Changes to an antibody Fv against a cyanobacterial nucleotidyltransferase

The antibody Fv covered a mostly helical surface of a nucleotidyltransferase from Cyanophyceae, where leucine side chains lay among basic, acidic and polar residues. Structures and outcomes were computed, not measured, so every verdict on binding is a prediction from a modeled interface.

Target sequence: MSNTIAIHPSIHIDCDRLRKLCQHWQIIELALFGSVLREDFRPDSDIDLLITWDAQSHWTLLDFAQMHEDFALLLDRPVDLVSKRAIESSNNPLRRKEILNTAQLIYQK

Starting Fv: VH: EVQLVESGGGLVQPGGSLRLSCAASGFTFRYYDMSWVRQAPGKGLEWVATIRRGSNEKYYLDSVKGRFTISRDSSKNTLYLQMNSLRAEDTAVYYCAPSFPDMFDYWGQGTLVTVSS VL: DIQMTQSPSSLSASVGDRVTITCKASQNINNRLAWYQQKPGKAPKTLIYLANILETGVPSRFSGSGSGTDFTLTISSLQPEDFATYFCLQNYNYPYTFGQGTKVEIK

The prefixes H: and L: mark the binder's heavy and light chains, and residues without a prefix belong to the target. Numbering is sequential along each chain and follows no antibody scheme. Each mutant was made from the best design so far, called the baseline, and compared with it.

1. H:F100K replaced a CDR-H3 phenylalanine that rested against Leu21, His24 and Asp70. The mutant ranked far worse than the starting baseline. It could not be placed reliably on the target, but a charged, flexible lysine was probably a poor substitute for an aromatic ring beside Leu21.

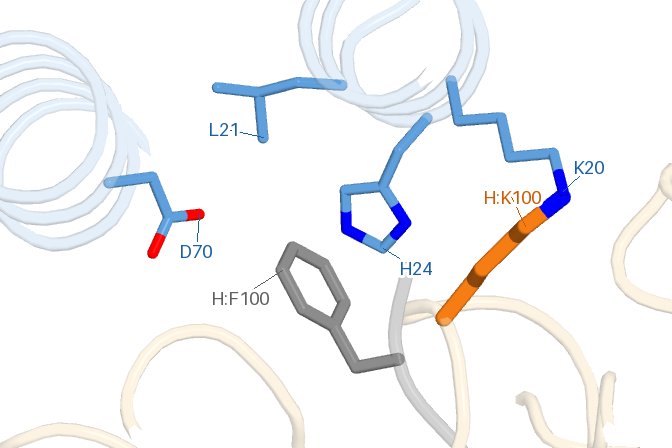
H:F100K overlaid on the baseline pose, with the old side chain in gray, the new one in orange, and target residues Lys20, Leu21, His24 and Asp70 in blue. Dashes in these pictures mark polar contacts in a single prediction; the description keeps to bonds found in a majority of the models.

2. H:Y31R and L:Y49A removed two tyrosines: H:Tyr31 in CDR-H1 lay against Arg17 and Leu73, and the framework residue L:Tyr49 hydrogen-bonded to Arg19 and Gln23. The pair was predicted to diminish binding sharply. No dependable complex emerged. Charge repulsion near Arg17 or loss of the ring against Gln23 could have contributed.

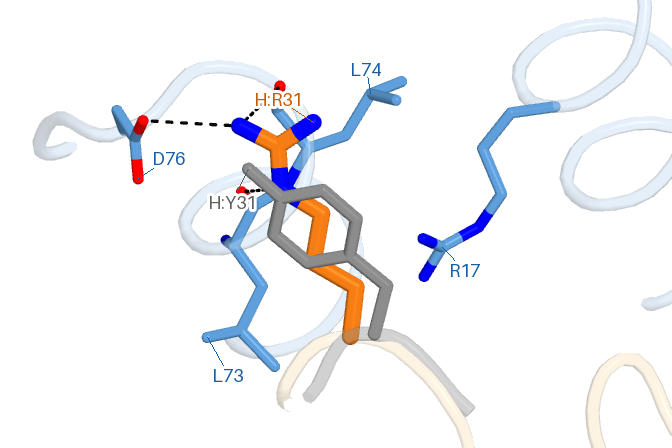
H:Y31R with target residues Arg17, Leu73, Leu74 and Asp76.

3. H:P101D and L:E55Q altered two neighbors of Lys20, a CDR-H3 proline that leaned on it and a CDR-L2 glutamate that formed a salt bridge with it. This mutant was predicted to bind worse. The Fv adopted a different pose, with H:Asp101 touching Ser83 and Ala86 and hydrogen-bonding to the Ser83 backbone, while L:Gln55 only grazed Trp59. Disturbing the contacts around Lys20 may have made the original pose less favorable.

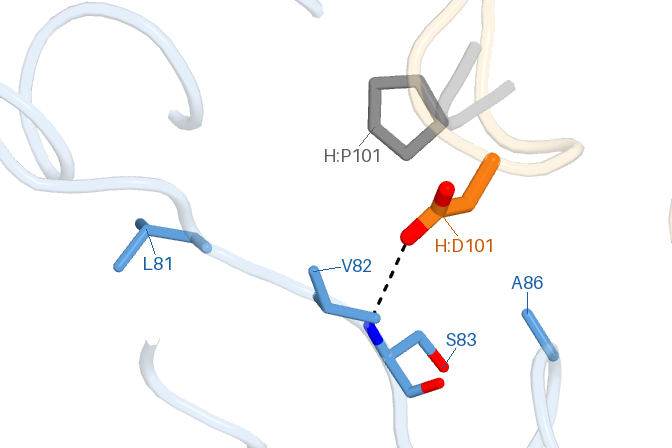
H:P101D near Leu81, Val82, Ser83 and Ala86, with the baseline binder overlaid on the mutant's pose.

4. H:R53S shortened a CDR-H2 arginine that formed a salt bridge with Asp70 and touched Leu73, while L:Y49P replaced the tyrosine bonded to Arg19 and Gln23. The combination ranked far worse. Its placement was uncertain, but serine cannot form a salt bridge, and proline may also have strained the framework.

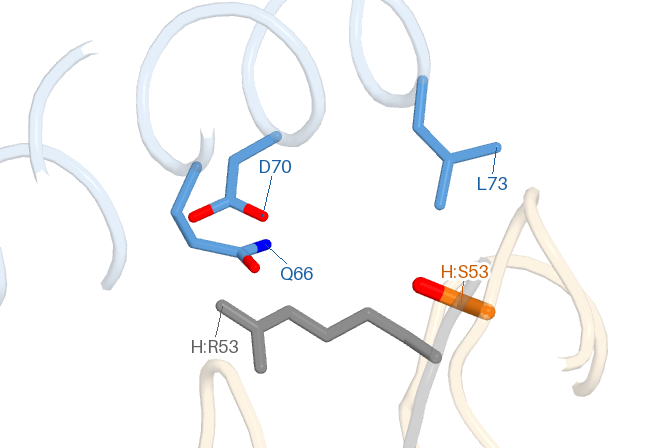
H:R53S with target residues Gln66, Asp70 and Leu73.

5. H:P101D, at the proline beside Lys20, was paired with L:L50Y, at a CDR-L2 leucine touching Gln23. Together they were expected to reduce affinity greatly. Modeling gave no reliable pose, leaving open whether the lost proline, the added charge or the bulkier ring was responsible.

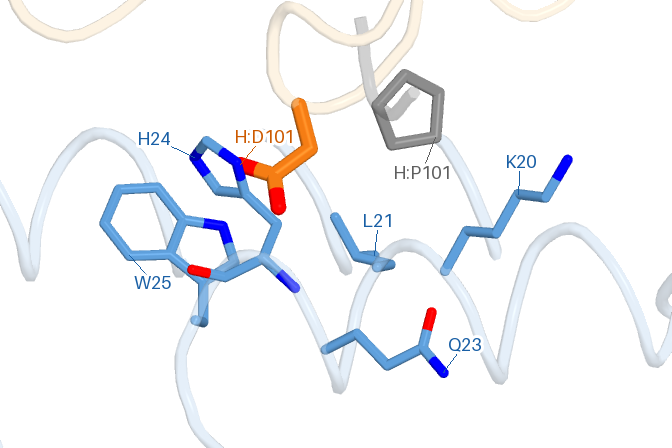
H:P101D overlaid on the baseline pose, with Lys20, Leu21, Gln23, His24 and Trp25.

6. H:P101Q alone replaced the proline that rested on Lys20. The change was predicted to be strongly deleterious. No convincing complex was found, but the result with an uncharged replacement suggested that proline's compact ring, or its constraint on the CDR-H3 backbone, mattered.

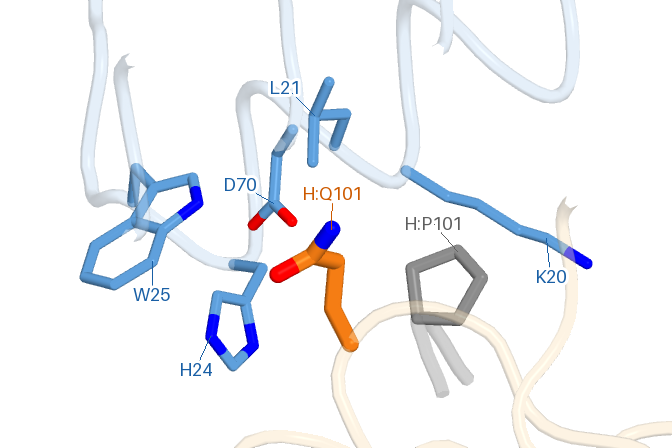
H:P101Q overlaid on the baseline pose, with Lys20, Leu21, His24, Trp25 and Asp70.

7. H:F100W enlarged the ring that contacted Leu21, His24 and Asp70, and L:I53Y replaced a CDR-L2 isoleucine lying against Gln23. The mutant ranked better, and both changes entered the baseline. H:Trp100 sat against Arg17, Leu21, Asp70 and Leu74, its backbone hydrogen-bonded to Arg17, while L:Tyr53 kept the Gln23 contact. The larger indole plausibly covered the leucine patch more fully, although neither change was tested alone.

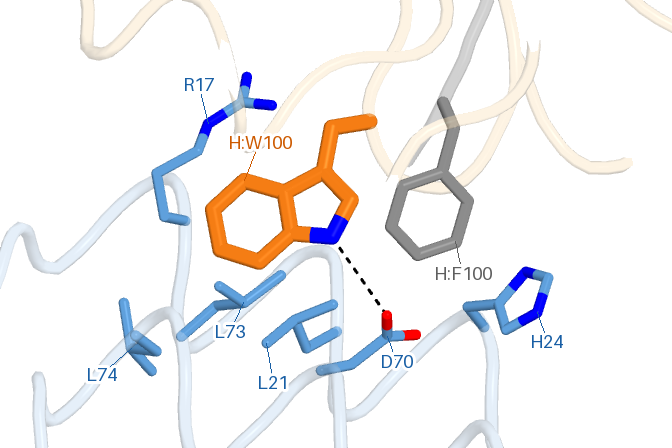
H:F100W with target residues Arg17, Leu21, His24, Asp70, Leu73 and Leu74.

8. L:N31S changed a CDR-L1 asparagine that had no consistent contact with the target. It was predicted to be neutral and was not carried forward. The serine likewise made no lasting contact, which probably explained the indifference, although neighboring L:Arg32 gained a hydrogen bond to His24.

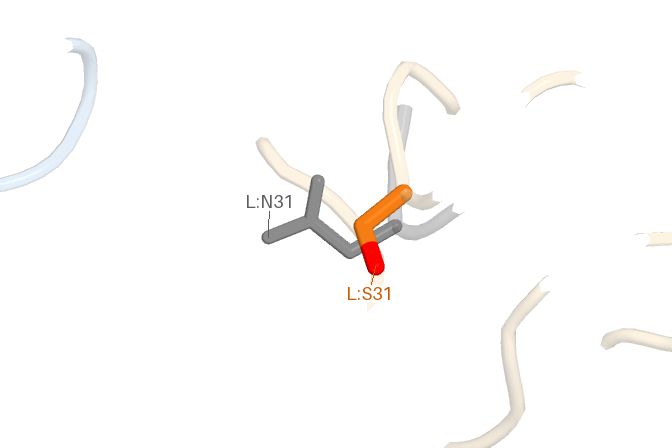
L:N31S, with no target residue close enough to be shown.

9. H:D33S removed a CDR-H1 carboxylate that made no persistent target contact. The change was predicted to boost binding and joined the baseline. H:Ser33 did not engage the target either, but hydrogen bonds appeared from the H:Ser55 backbone to Glu69, from H:Trp100 to the Arg17 backbone, and from L:Arg32 to the His24 backbone. Those from H:Tyr31 to the Leu73 backbone and from H:Asp102 to His24 disappeared. The benefit was presumably indirect, perhaps through local charge or loop shape.

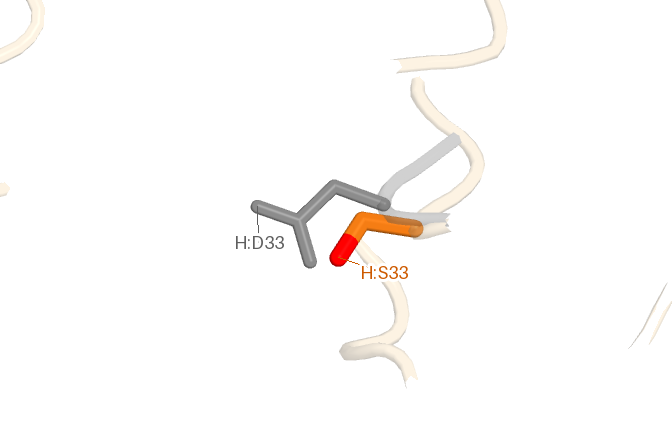
H:D33S, with no target residue near enough to be drawn.

10. H:W100F reverted the tryptophan touching Arg17, Leu21 and Leu74, and L:R32Y replaced the CDR-L1 arginine that lay against His24 and bonded to its backbone. The mutant was predicted to bind far worse. H:Phe100 retained only Leu21, and L:Tyr32 touched His24 without the hydrogen bond. Reduced packing and the loss of bonds to the target backbone at both positions were likely causes.

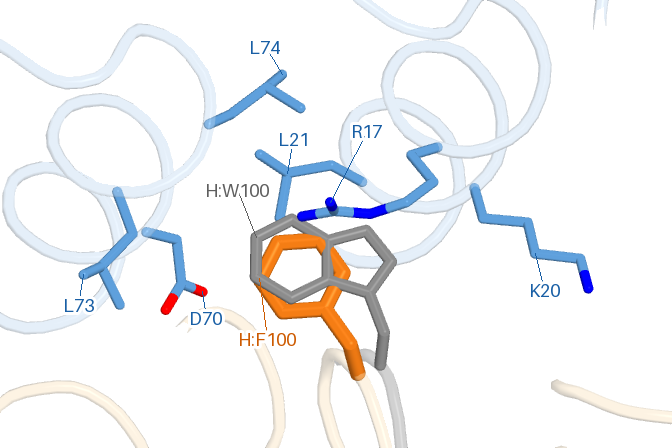
H:W100F with target residues Arg17, Lys20, Leu21, Asp70, Leu73 and Leu74.

11. H:Y31W enlarged the ring against Arg17 and Leu73, while L:Y53R put a positive charge in place of the tyrosine on Gln23. This pair ranked far worse. Both new residues kept the same partners, and H:Tyr32 gained a hydrogen bond to Arg17. However, H:Arg53 left Leu73, and the bonds from H:Ser55 to Glu69 and from H:Trp100 to Arg17 were lost. The added bulk may have displaced neighbors, or the arginine may have suited this basic stretch of the target poorly.

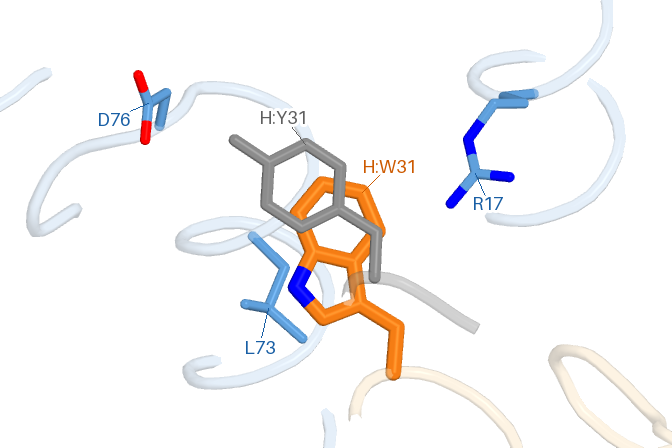
H:Y31W with target residues Arg17, Leu73 and Asp76.

12. H:Y31T put a small polar residue in place of the tyrosine on Arg17 and Leu73, and L:T56S trimmed a CDR-L2 threonine that brushed Asp16 and Arg19. The changes were expected to enhance affinity, and both were kept. H:Thr31 hydrogen-bonded to Arg17 and still touched Leu73, whereas L:Ser56 had no regular partner. H:Tyr32 settled against Arg17, although the H:Ser55 bond to Glu69 and the H:Pro101 contact with Lys20 were lost. A closer fit around Arg17 was a plausible reason, but the two changes were not separated.

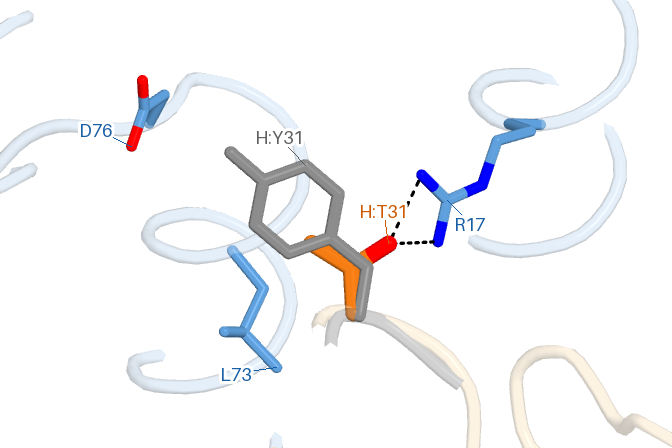
H:Y31T with target residues Arg17, Leu73 and Asp76.

13. H:T28W enlarged a CDR-H1 residue that scarcely reached Arg17, and H:D102N neutralized a CDR-H3 aspartate resting on His24. The mutant ranked worse. Both positions kept their contacts and H:Pro101 regained Lys20, but H:Arg52 lost its hydrogen bond to Gln66 and H:Trp100 lost Leu73. These losses may have mattered, since contacts at the changed positions did not explain the result.

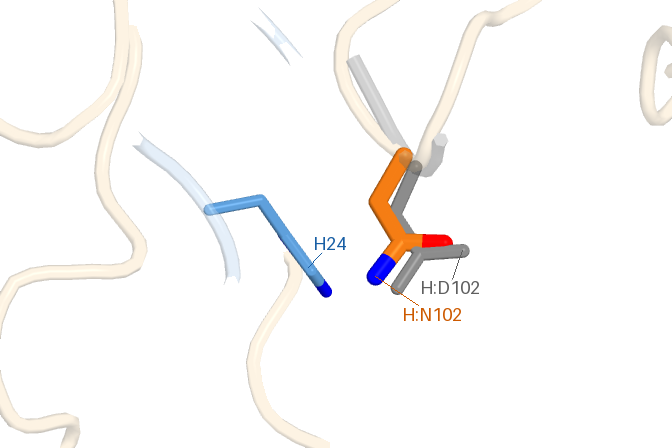
H:D102N beside target residue His24.

14. H:T31Y restored tyrosine where threonine bonded to Arg17 and touched Leu73, and H:G54L added a side chain to a CDR-H2 glycine in marginal contact with Glu69 and Leu73. The combination was predicted to be strongly deleterious. H:Tyr31 exchanged the Arg17 bond for one to Asp76, and H:Leu54 lay against Glu69 and Leu73. H:Trp100 gave up its bond to the Arg17 backbone, bonding instead to Asp70 and, through its own backbone, to Arg17. H:Asp105 gained a salt bridge to Arg17, while H:Arg52 lost Gln66 and H:Asp102 lost His24. The added bulk apparently rearranged the interface at a cost that the new contacts did not repay.

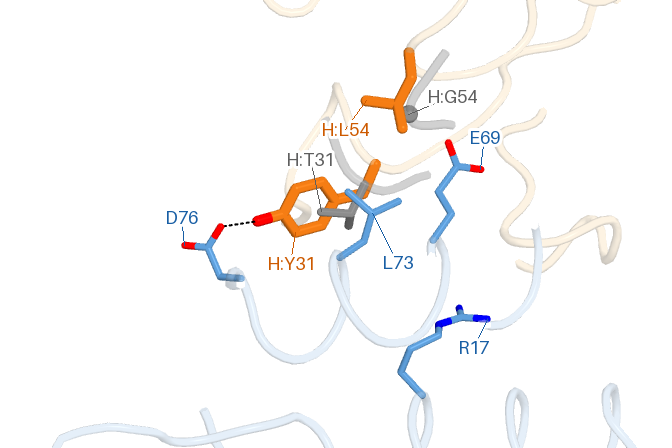
H:T31Y and H:G54L with target residues Arg17, Glu69, Leu73 and Asp76.

15. L:R32S shortened the arginine bonded to the side chain and backbone of His24, and L:Y49K replaced the tyrosine that now lay against Lys20 and bonded to Gln23. The pair was predicted to diminish binding severely. No trustworthy pose resulted. Serine was probably too short to reach His24, and lysine would have brought a like charge near Lys20.

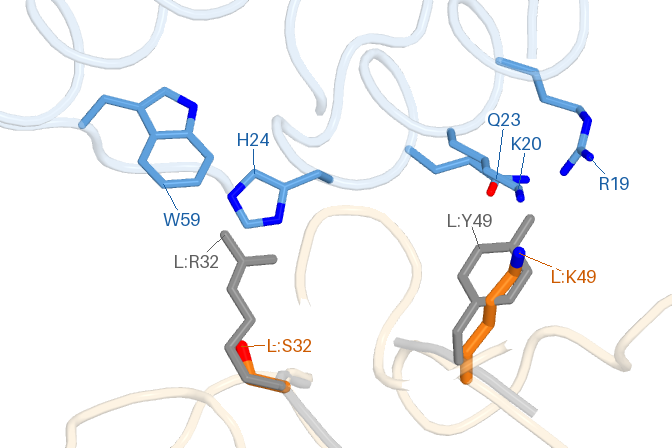
L:Y49K and L:R32S with target residues Arg19, Lys20, Gln23, His24 and Trp59.

16. H:P101W replaced the proline, by now resting on Leu21 and His24, and L:N31S again changed the asparagine that lacked a stable partner. The mutant ranked far worse. H:Trp101 reached Lys20, Leu21, His24 and Asp70, but H:Trp100 lost Asp70 and Leu73, and H:Arg52 lost its bond to Gln66. Because L:N31S had been neutral on an earlier baseline, replacing the proline was the likelier cause, perhaps by reshaping the loop or crowding H:Trp100.

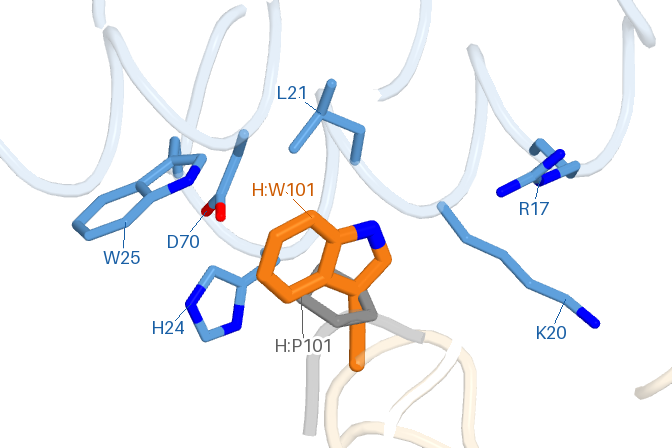
H:P101W with target residues Arg17, Lys20, Leu21, His24, Trp25 and Asp70.

17. H:D105Q replaced a CDR-H3 aspartate that formed a salt bridge with Lys20. The change was predicted to be neutral, and the baseline was retained. H:Gln105 hydrogen-bonded to Lys20 and lay against it, which may have compensated for the lost charge pair.

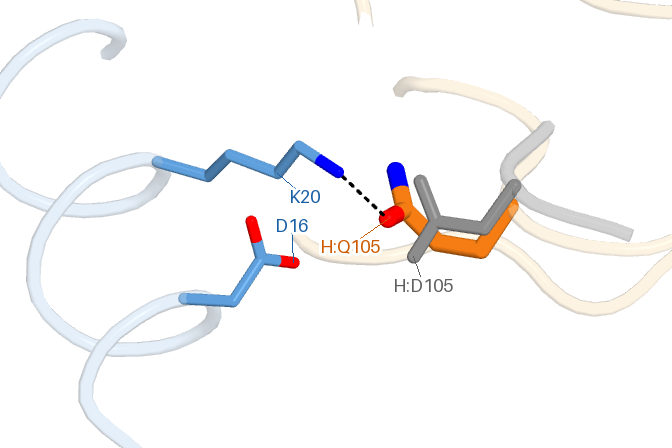
H:D105Q with target residues Asp16 and Lys20.

The best design was mutant 12, which carried H:Y31T, H:D33S, H:F100W, L:I53Y and L:T56S. It ranked far better than the starting Fv, and its interface was modeled with confidence.

Final Fv: VH: EVQLVESGGGLVQPGGSLRLSCAASGFTFRTYSMSWVRQAPGKGLEWVATIRRGSNEKYYLDSVKGRFTISRDSSKNTLYLQMNSLRAEDTAVYYCAPSWPDMFDYWGQGTLVTVSS VL: DIQMTQSPSSLSASVGDRVTITCKASQNINNRLAWYQQKPGKAPKTLIYLANYLESGVPSRFSGSGSGTDFTLTISSLQPEDFATYFCLQNYNYPYTFGQGTKVEIK

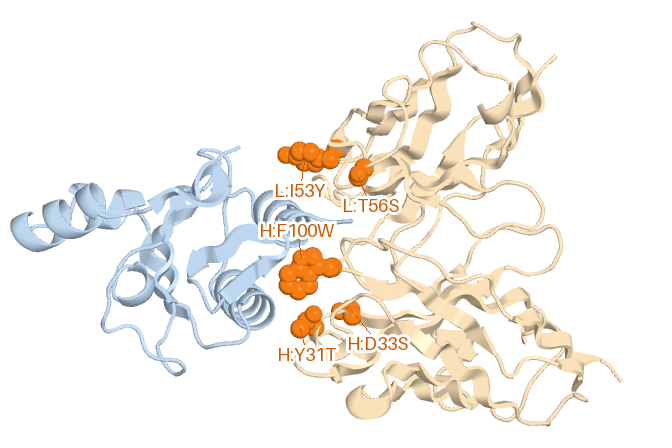
The final complex, with the target in pale blue, the binder in pale orange, and side chains that differ from the start as orange spheres.

The predictions favored a large aromatic residue on the target's leucine patch, where H:Trp100 covered Leu21, Leu73 and Leu74 and hydrogen-bonded to the Arg17 backbone. Beside it they favored H:Pro101, as every mutant that replaced it ranked worse. In CDR-H1 they favored small hydroxyl residues, with H:Thr31 bonding to Arg17 and H:Ser33 apparently acting indirectly. Of the retained changes, only H:D33S was tested alone.

Around this center, the favored design met the target's charges with opposite ones: H:Arg30 with Asp76, H:Arg53 with Asp70, and L:Glu55 and H:Asp105 with Lys20, although glutamine served about as well as H:Asp105. H:Arg52 and L:Arg32 supplied long hydrogen-bond donors for Gln66 and His24, while L:Tyr49, L:Leu50 and L:Tyr53 gave Gln23 aromatic and nonpolar surfaces to lie against.

The predictions argued against lysine in place of the CDR-H3 aromatic residue and against replacing the adjacent proline. With less certainty, because the changes came in pairs, they also disfavored removing H:Arg53, L:Arg32 or L:Tyr49, and placing bulky residues at H:Thr31 or H:Gly54.